Student: The target is a DUF1905 domain-containing protein from Candidatus Kaiserbacteria.

Target sequence: MKTSPQKITFTAKLWIWPGDKASWYFVSVPQNIAATLREKYKGTHKGWNSLPVEVTVGETIWKTSMFYATQSKTYLLPIKAQVRKKEALLADELLDVAVVVAP

Starting binder: NPLSNPEVVEAEKREAEEDLREDREAREYFEEELRKAGNDPERREIIRMILFSIQLSINDAEEFLRLVQ

Predicted structure:
């Protein structure tokens, strides 16, 4: 197991939280990985159960936060429009995602 | 240095300005959706997560535009 920082990789579907005039896009961190992250970083989460991260999708790297959703027991990782445009991402596409938790 | 090339700087500014405009429109929409959510705690929580994410994107665009003004 790598020490800090640990790079975590997974494949996940890009999904839409829909709206009439705007939508927001997420991937969900697989539950087994999410459980490990939640335990490892217990006590370091920020407001709204957020965990600051650096994310890589394709050639784009950016900083954001992922949010633990208690009901689904996963982290929701937002994929902002700038990234979706640069990487030409489509809803329902499977993405290879790399995440590094910020210290 | 790409920031020394005026064509690159101008294109980057236009893109950041467009991103900022889109994010501000999305923020306004989701702020209204939060007000309309009523007593639906799960919906309210995910809208708050969305608003937080939008604000991070806005901050990034605003910082970039401040640096290259």
């Amino acid at each position: 197991m790598k020490t800090s920082p640990q790079k975590i990789t997974f494949t996940a579907k890009l999904w839409i939280w829909p709206g009439d005039k705007a939508s927001w896009y997420f991937v969900s961190v697989p539950q087994n990985i999410a459980a490990t992250l939640r335990e490892k970083y217990k006590g370091t989460h920020k407001g709204w159960n957020s965990l600051p991260v650096e994310v890589t999708v394709g050639e784009t790297i950016w900083k954001t936060s992922m949010f633990y959703a208690t009901q689904s027991k996963t982290y929701l990782l937002p994929i902002k429009a700038q990234v979706r445009k640069k990487e030409a991402l489509l809803a329902d596409e499977l993405l290879d995602v790399a995440v590094v938790v910020a210290p | 240095n790409p920031l020394s090339n005026p064509e690159v700087v101008e294109a980057e500014k236009r893109e950041a300005e467009e991103d900022l405009r889109e994010d501000r429109e999305a923020r306004e929409y989701f702020e209204e959706e939060l007000r309309k959510a009523g007593n639906d705690p799960e919906r309210r929580e995910i809208i708050r997560m969305i608003l937080f994410s939008i604000q991070l994107s806005i901050n990034d665009a605003e910082e970039f535009l401040r640096l290259v003004q």

Tutor: The structures and effects here all come from computational prediction, with no binding measured.

Student: The binder's L56, in helix 2, rests against the target's T64. Does L56V hurt predicted binding?

Tutor: Yes, it hurts in the model. V56 only grazes the target's K63, though the binder's E42 gains contact with the target's Q71. Valine is probably too short to reach T64. The starting design remains the current lead.

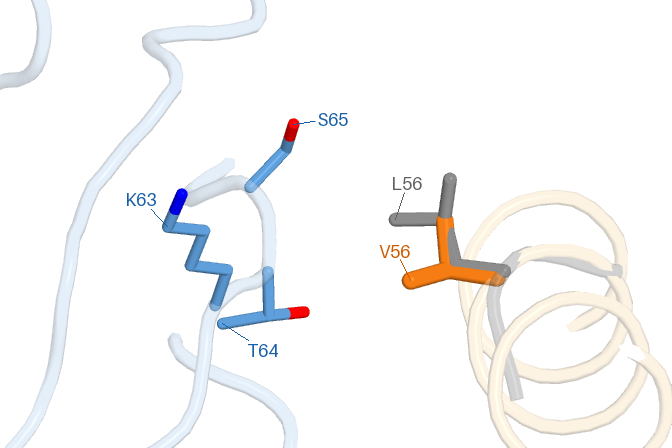
L56V beside target K63, T64 and S65, with the old side chain gray, the new one orange and target residues blue. Throughout, dashed lines are the polar contacts of just the one model drawn; some don't hold up in repeat predictions, and the text doesn't count them.

Student: E22 in binder helix 1 forms a salt bridge with the target's K85, and I47 in helix 2 grazes the target's W17. Does E22V/I47L help or hurt?

Tutor: Neither, by prediction, so it isn't kept. V22 has no lasting target contact, while L47 settles against W17. The substitutions may each matter little, or they may cancel.

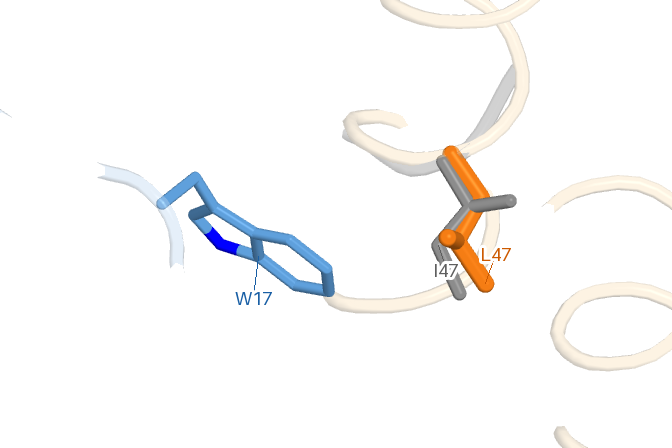
I47L near target W17.

Student: In binder helix 2, R43 brushes the target's W17 and D60 makes a salt bridge with its K80. How does R43L/D60S look for binding?

Tutor: Very poor; predicted binding deteriorates sharply, and the model cannot place the binder reliably. Losing either charge could be responsible, but this mutant doesn't separate them.

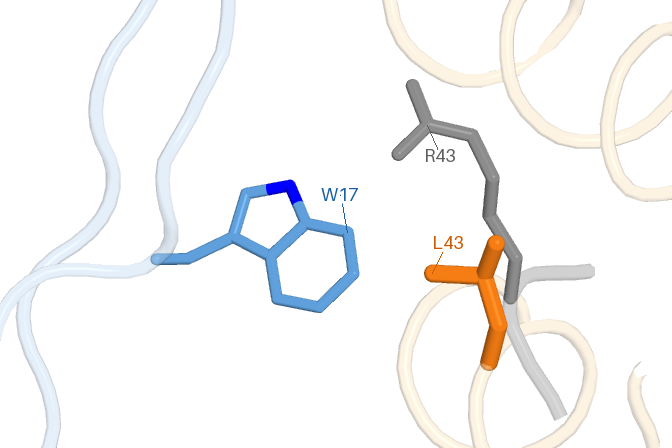
R43L near target W17.

Student: F30, in binder helix 1, lies against the target's A22 and S23. Does F30M undermine what the current lead does well?

Tutor: Yes, severely, in the prediction. No dependable binding arrangement emerges. Methionine is hydrophobic too, but its flexible chain may not replace the support of a flat, rigid ring.

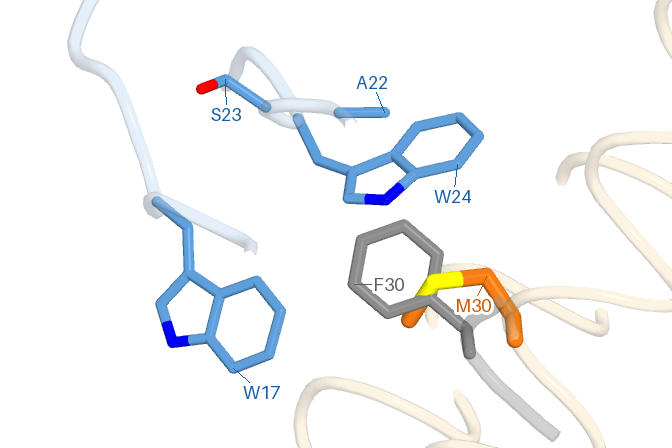
F30M with target W17, A22, S23 and W24.

Student: E42 in binder helix 2 only brushes the target's Q71. Would E42D disrupt binding?

Tutor: No, predicted binding looks undisturbed. The shorter acid forms a hydrogen bond with Q71, but a polar contact on a loop may gain little over bonding to water. The current lead stays.

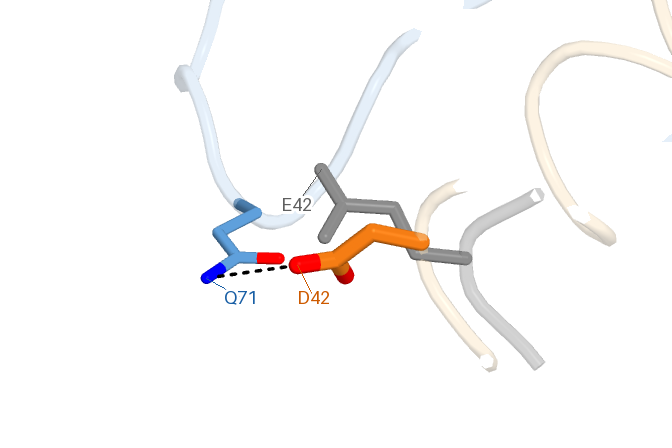
E42D beside target Q71.

Student: Back at the binder's F30, against the target's A22 and S23, does F30L hurt binding?

Tutor: Yes, the predicted loss is large, and the binder's placement is again uncertain. Neither leucine nor methionine stands in for the ring, so hydrophobicity alone seems insufficient.

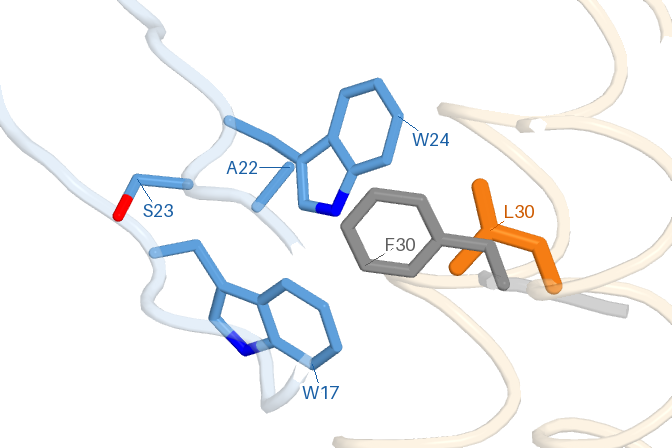
F30L with target W17, A22, S23 and W24.

Student: A26, in binder helix 1, makes glancing contact with the target's A22 and W24. Does A26F help or hurt?

Tutor: It hurts badly in the model, which finds no convincing complex. A light contact needn't mean spare room, and a bulky ring may crowd the target or the binder's own helices.

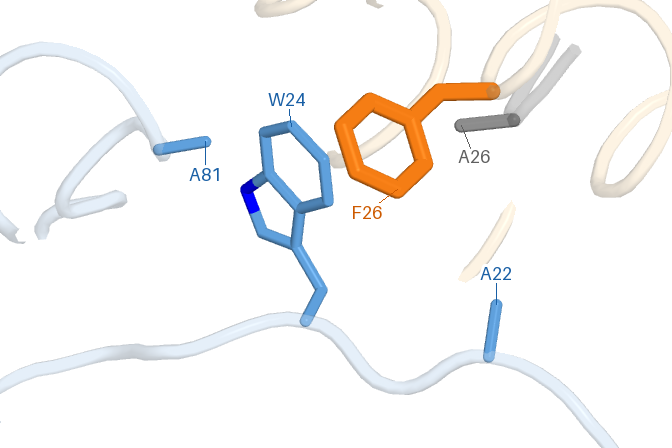
A26F with target A22, W24 and A81.

Student: Take the binder's F30 again, by the target's A22 and S23, with E45 in helix 2, which skims the target's Y68. How does F30S/E45W look?

Tutor: Unremarkable, with predicted binding about unchanged. S30 hydrogen-bonds to the target's W24, and W45 spreads over its F67, Y68, A69 and L76. The binder's Y29 gains hydrogen bonds to the target's K21 and A22 backbone, and binder E15 pairs with target K86. However, binder Y29, I50 and I54 lose touch with target G19, W17 and W24, respectively.

So F30 can be replaced in this setting. The tryptophan may compensate, or serine may work in its own way; neither is tested alone. The pair isn't kept.

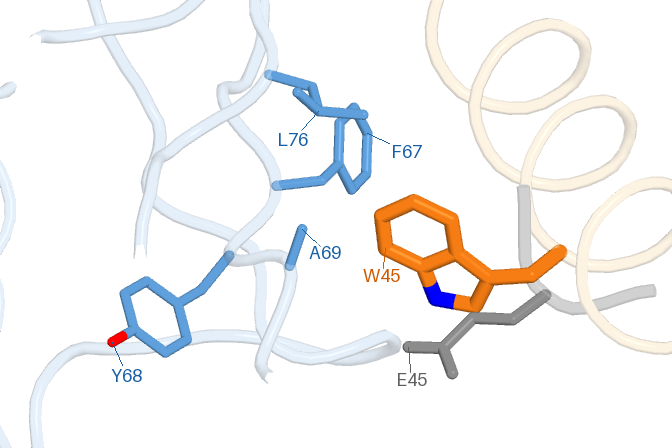
E45W with target F67, Y68, A69 and L76.

Student: The binder's E22 has that salt bridge to the target's K85. Does E22G undermine the current lead?

Tutor: No, it keeps pace in the prediction, without displacing the lead. G22 makes no persistent target contact. Together with the valine mutant, this suggests the bridge contributes little.

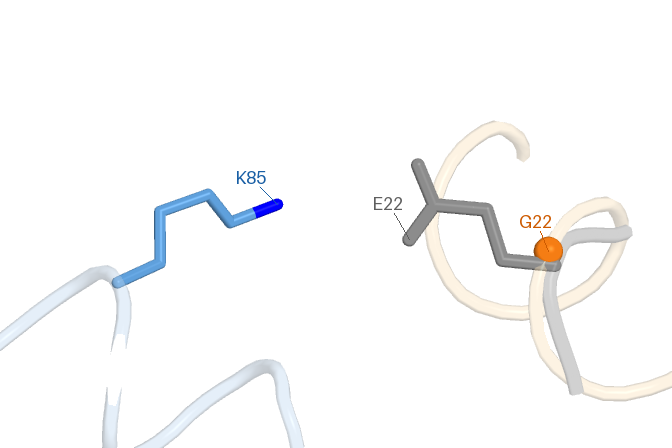
E22G near target K85.

Student: I46, in binder helix 2, sits against the target's W17. Would I46M disrupt binding?

Tutor: No, it enhances predicted binding. M46 keeps W17 and also reaches F26 and L76 on the target's strands, while the binder's S57 gains contact with the target's K80. The longer, unbranched chain probably fits further into this hydrophobic patch. This mutant becomes the current lead.

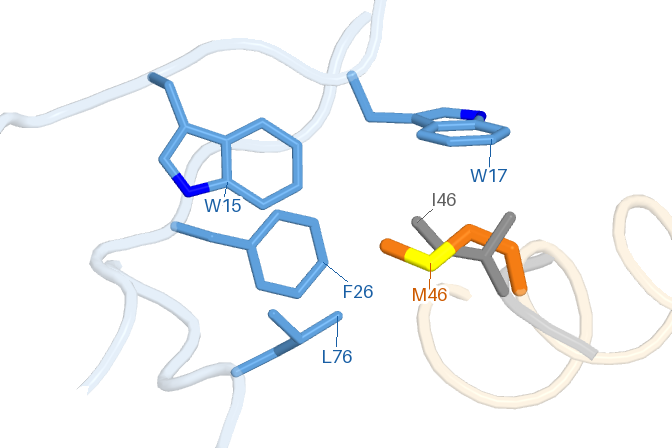
I46M with target W15, W17, F26 and L76.

Student: R48 in binder helix 2 lightly touches W48 in a target loop. Does R48N hurt binding?

Tutor: No, predicted binding is essentially unchanged. N48 lies more closely against W48, but the binder's S57 loses the target's K80. Arginine's length and charge appear unnecessary here. The current lead stands.

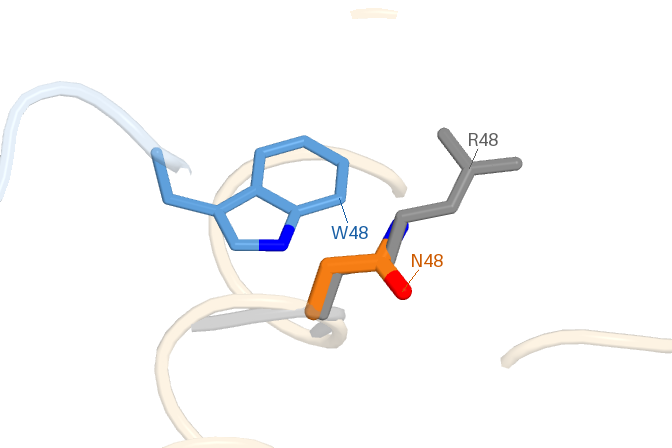
R48N beside target W48.

Student: And the binder's R43, at the edge of the target's W17: does R43K help or hurt?

Tutor: Neither, according to the model, and it isn't carried forward. K43 leans on W17, and the binder's D23 gains a hydrogen bond to the target's Q82. Lysine retains a long chain and positive charge, which may be enough here.

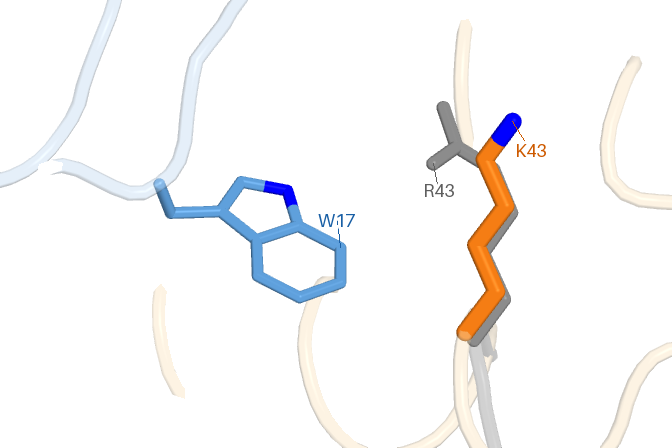
R43K beside target W17.

Student: Y29, in binder helix 1, nestles against the target's G19, K21 and A22 and hydrogen-bonds to its D20 backbone. How does Y29F look?

Tutor: Poor; predicted binding falls steeply. F29 keeps the contacts with G19, K21 and A22, but the hydrogen bond is gone. Since only a hydroxyl is removed, that bond probably anchors the binder to this loop.

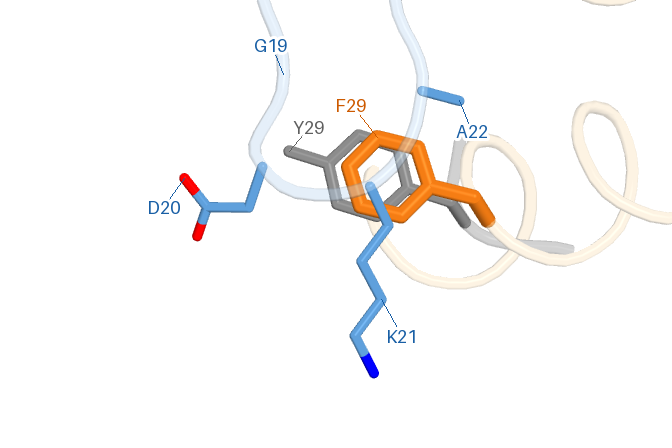
Y29F with target G19, D20, K21 and A22.

Student: F52 in binder helix 2 contacts the target's W48 and F67. Does F52Y undermine the current lead?

Tutor: Yes, it undermines predicted binding. Y52 keeps F67 but loses W48, and the binder's S57 loses the target's K80. An added hydroxyl may be hard to accommodate among these aromatic residues, shifting the ring.

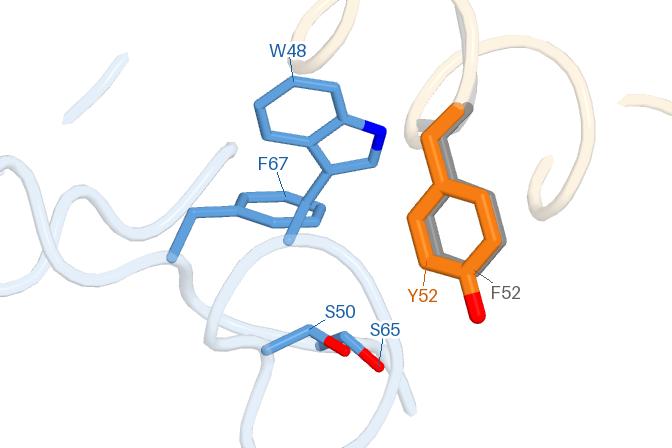
F52Y with target W48, S50, S65 and F67.

Student: The binder's M46 touches the target's W17, F26 and L76, and its F52 touches target W48 and F67. Would M46K/F52A disrupt binding?

Tutor: Yes, predicted binding is heavily disrupted, with no trustworthy placement of the binder. Lysine brings charge to a hydrophobic patch, and alanine removes a large ring. Either or both could explain it.

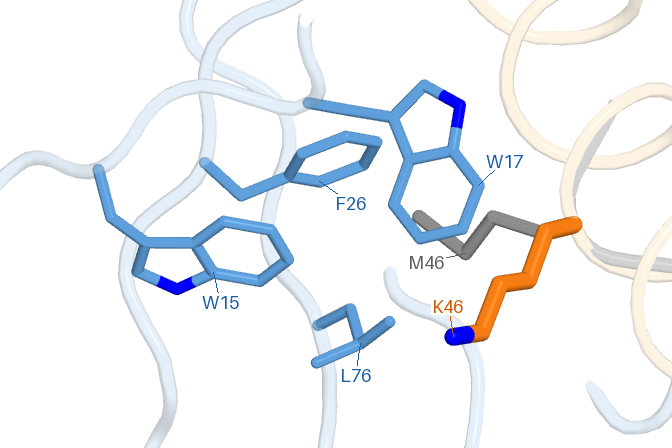
M46K overlaid on the earlier design's pose, with target W15, W17, F26 and L76.

Student: The binder's R48 grazes the target's W48, and its D60 pairs with the target's K80. Does R48K/D60M hurt binding?

Tutor: Yes, greatly, in the model. K48 rests on W48, but M60 merely skims the target's K63 and K80. Binder S53 also loses its packing against target W24, and binder S57 loses K80. Both mutants that remove D60 fare badly, hinting that an acid near K80 matters, though each carries another substitution.

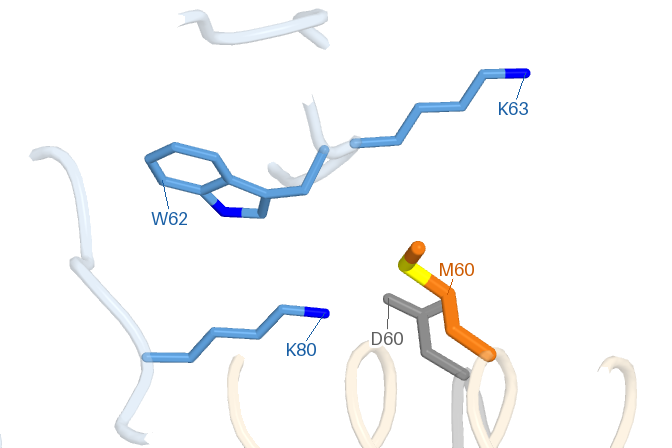
D60M with target W62, K63 and K80.

Student: S57, in binder helix 2, touches the target's K80. Does S57D help or hurt?

Tutor: It helps, by prediction, and joins I46M in the current lead. D57 stays against K80, and the binder's S53 gains contact with the target's F67. A negative charge beside lysine is plausibly favorable, although no new salt bridge appears.

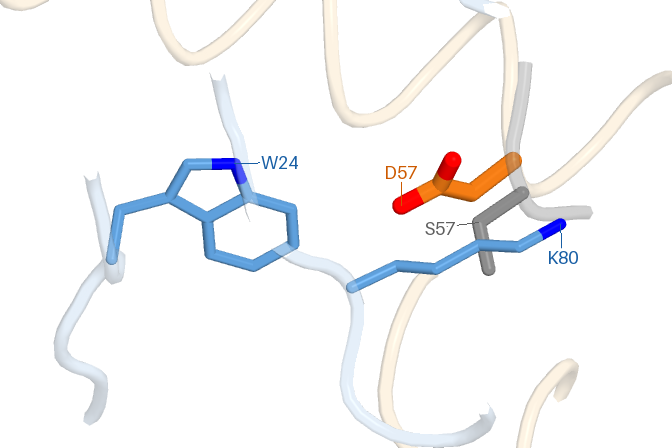
S57D with target W24 and K80.

Student: D19, in binder helix 1, forms a salt bridge with the target's K85, and the binder's R48 now rests on the target's W48. How does D19Y/R48N look?

Tutor: Promising: predicted binding improves, and both substitutions are kept. Y19 gives up the bridge and lies against A81 and Q82 on the target's helix, while N48 maintains contact with W48. R48N alone was neutral in an earlier lead, which points toward the tyrosine's broad ring, but D19Y is never tested alone. The bridge from binder D60 to target K80 also disappears, so it isn't indispensable, perhaps because D57 is nearby.

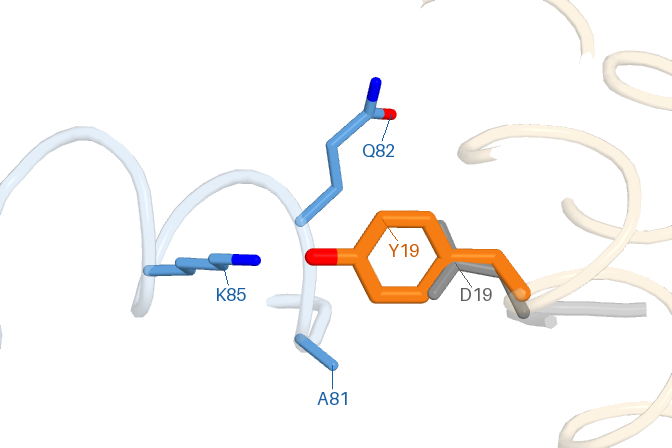
D19Y with target A81, Q82 and K85.

Student: Which design is best overall?

Tutor: That last mutant, which carries D19Y/I46M/R48N/S57D. It is predicted to bind far better than the starting design, with a confidently modelled interface.

Final binder: NPLSNPEVVEAEKREAEEYLREDREAREYFEEELRKAGNDPERREMINMILFSIQLDINDAEEFLRLVQ

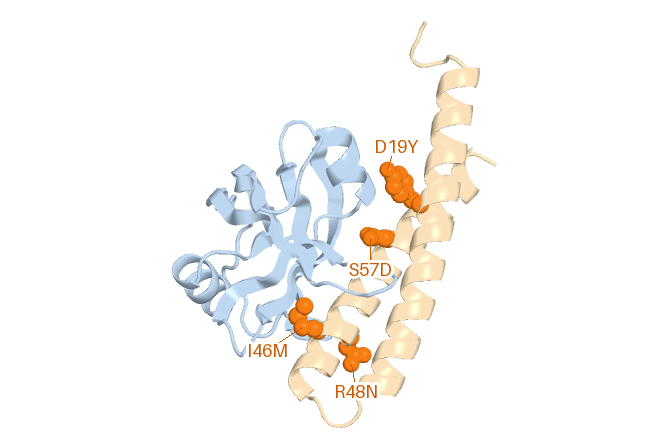
The final complex, with the target pale blue, the binder pale orange and side chains that differ from the start shown as orange spheres.

Student: What does this target want from a binder?

Tutor: The predictions favor a largely hydrophobic helix 2 laid across the target's aromatic residues. Binder M46 reaches target W17, F26 and L76, and phenylalanine at binder position 52 spans target W48 and F67. Leucine does better than valine at binder position 56, by target T64. Binder M49, I50 and I54 fill out this face, and S53 hydrogen-bonds to target W24, though none of them is varied. Near the target's K80, the predictions favor negative charge, especially aspartate at binder position 57.

On binder helix 1, they favor tyrosine at 29 for its bond to the target's D20 backbone, a small residue at 26, and phenylalanine over leucine or methionine at 30. Tyrosine at 19 probably suits the target's helix, whereas salt bridges to its K85 seem expendable. Binder positions 22, 42, 43 and 48 tolerate the single substitutions tried.

They argue against removing the hydroxyl at binder position 29, adding one at 52, or crowding 26. Less certainly, they warn against charge at 46, alanine at 52, or leaving the target's K80 without an acidic neighbor.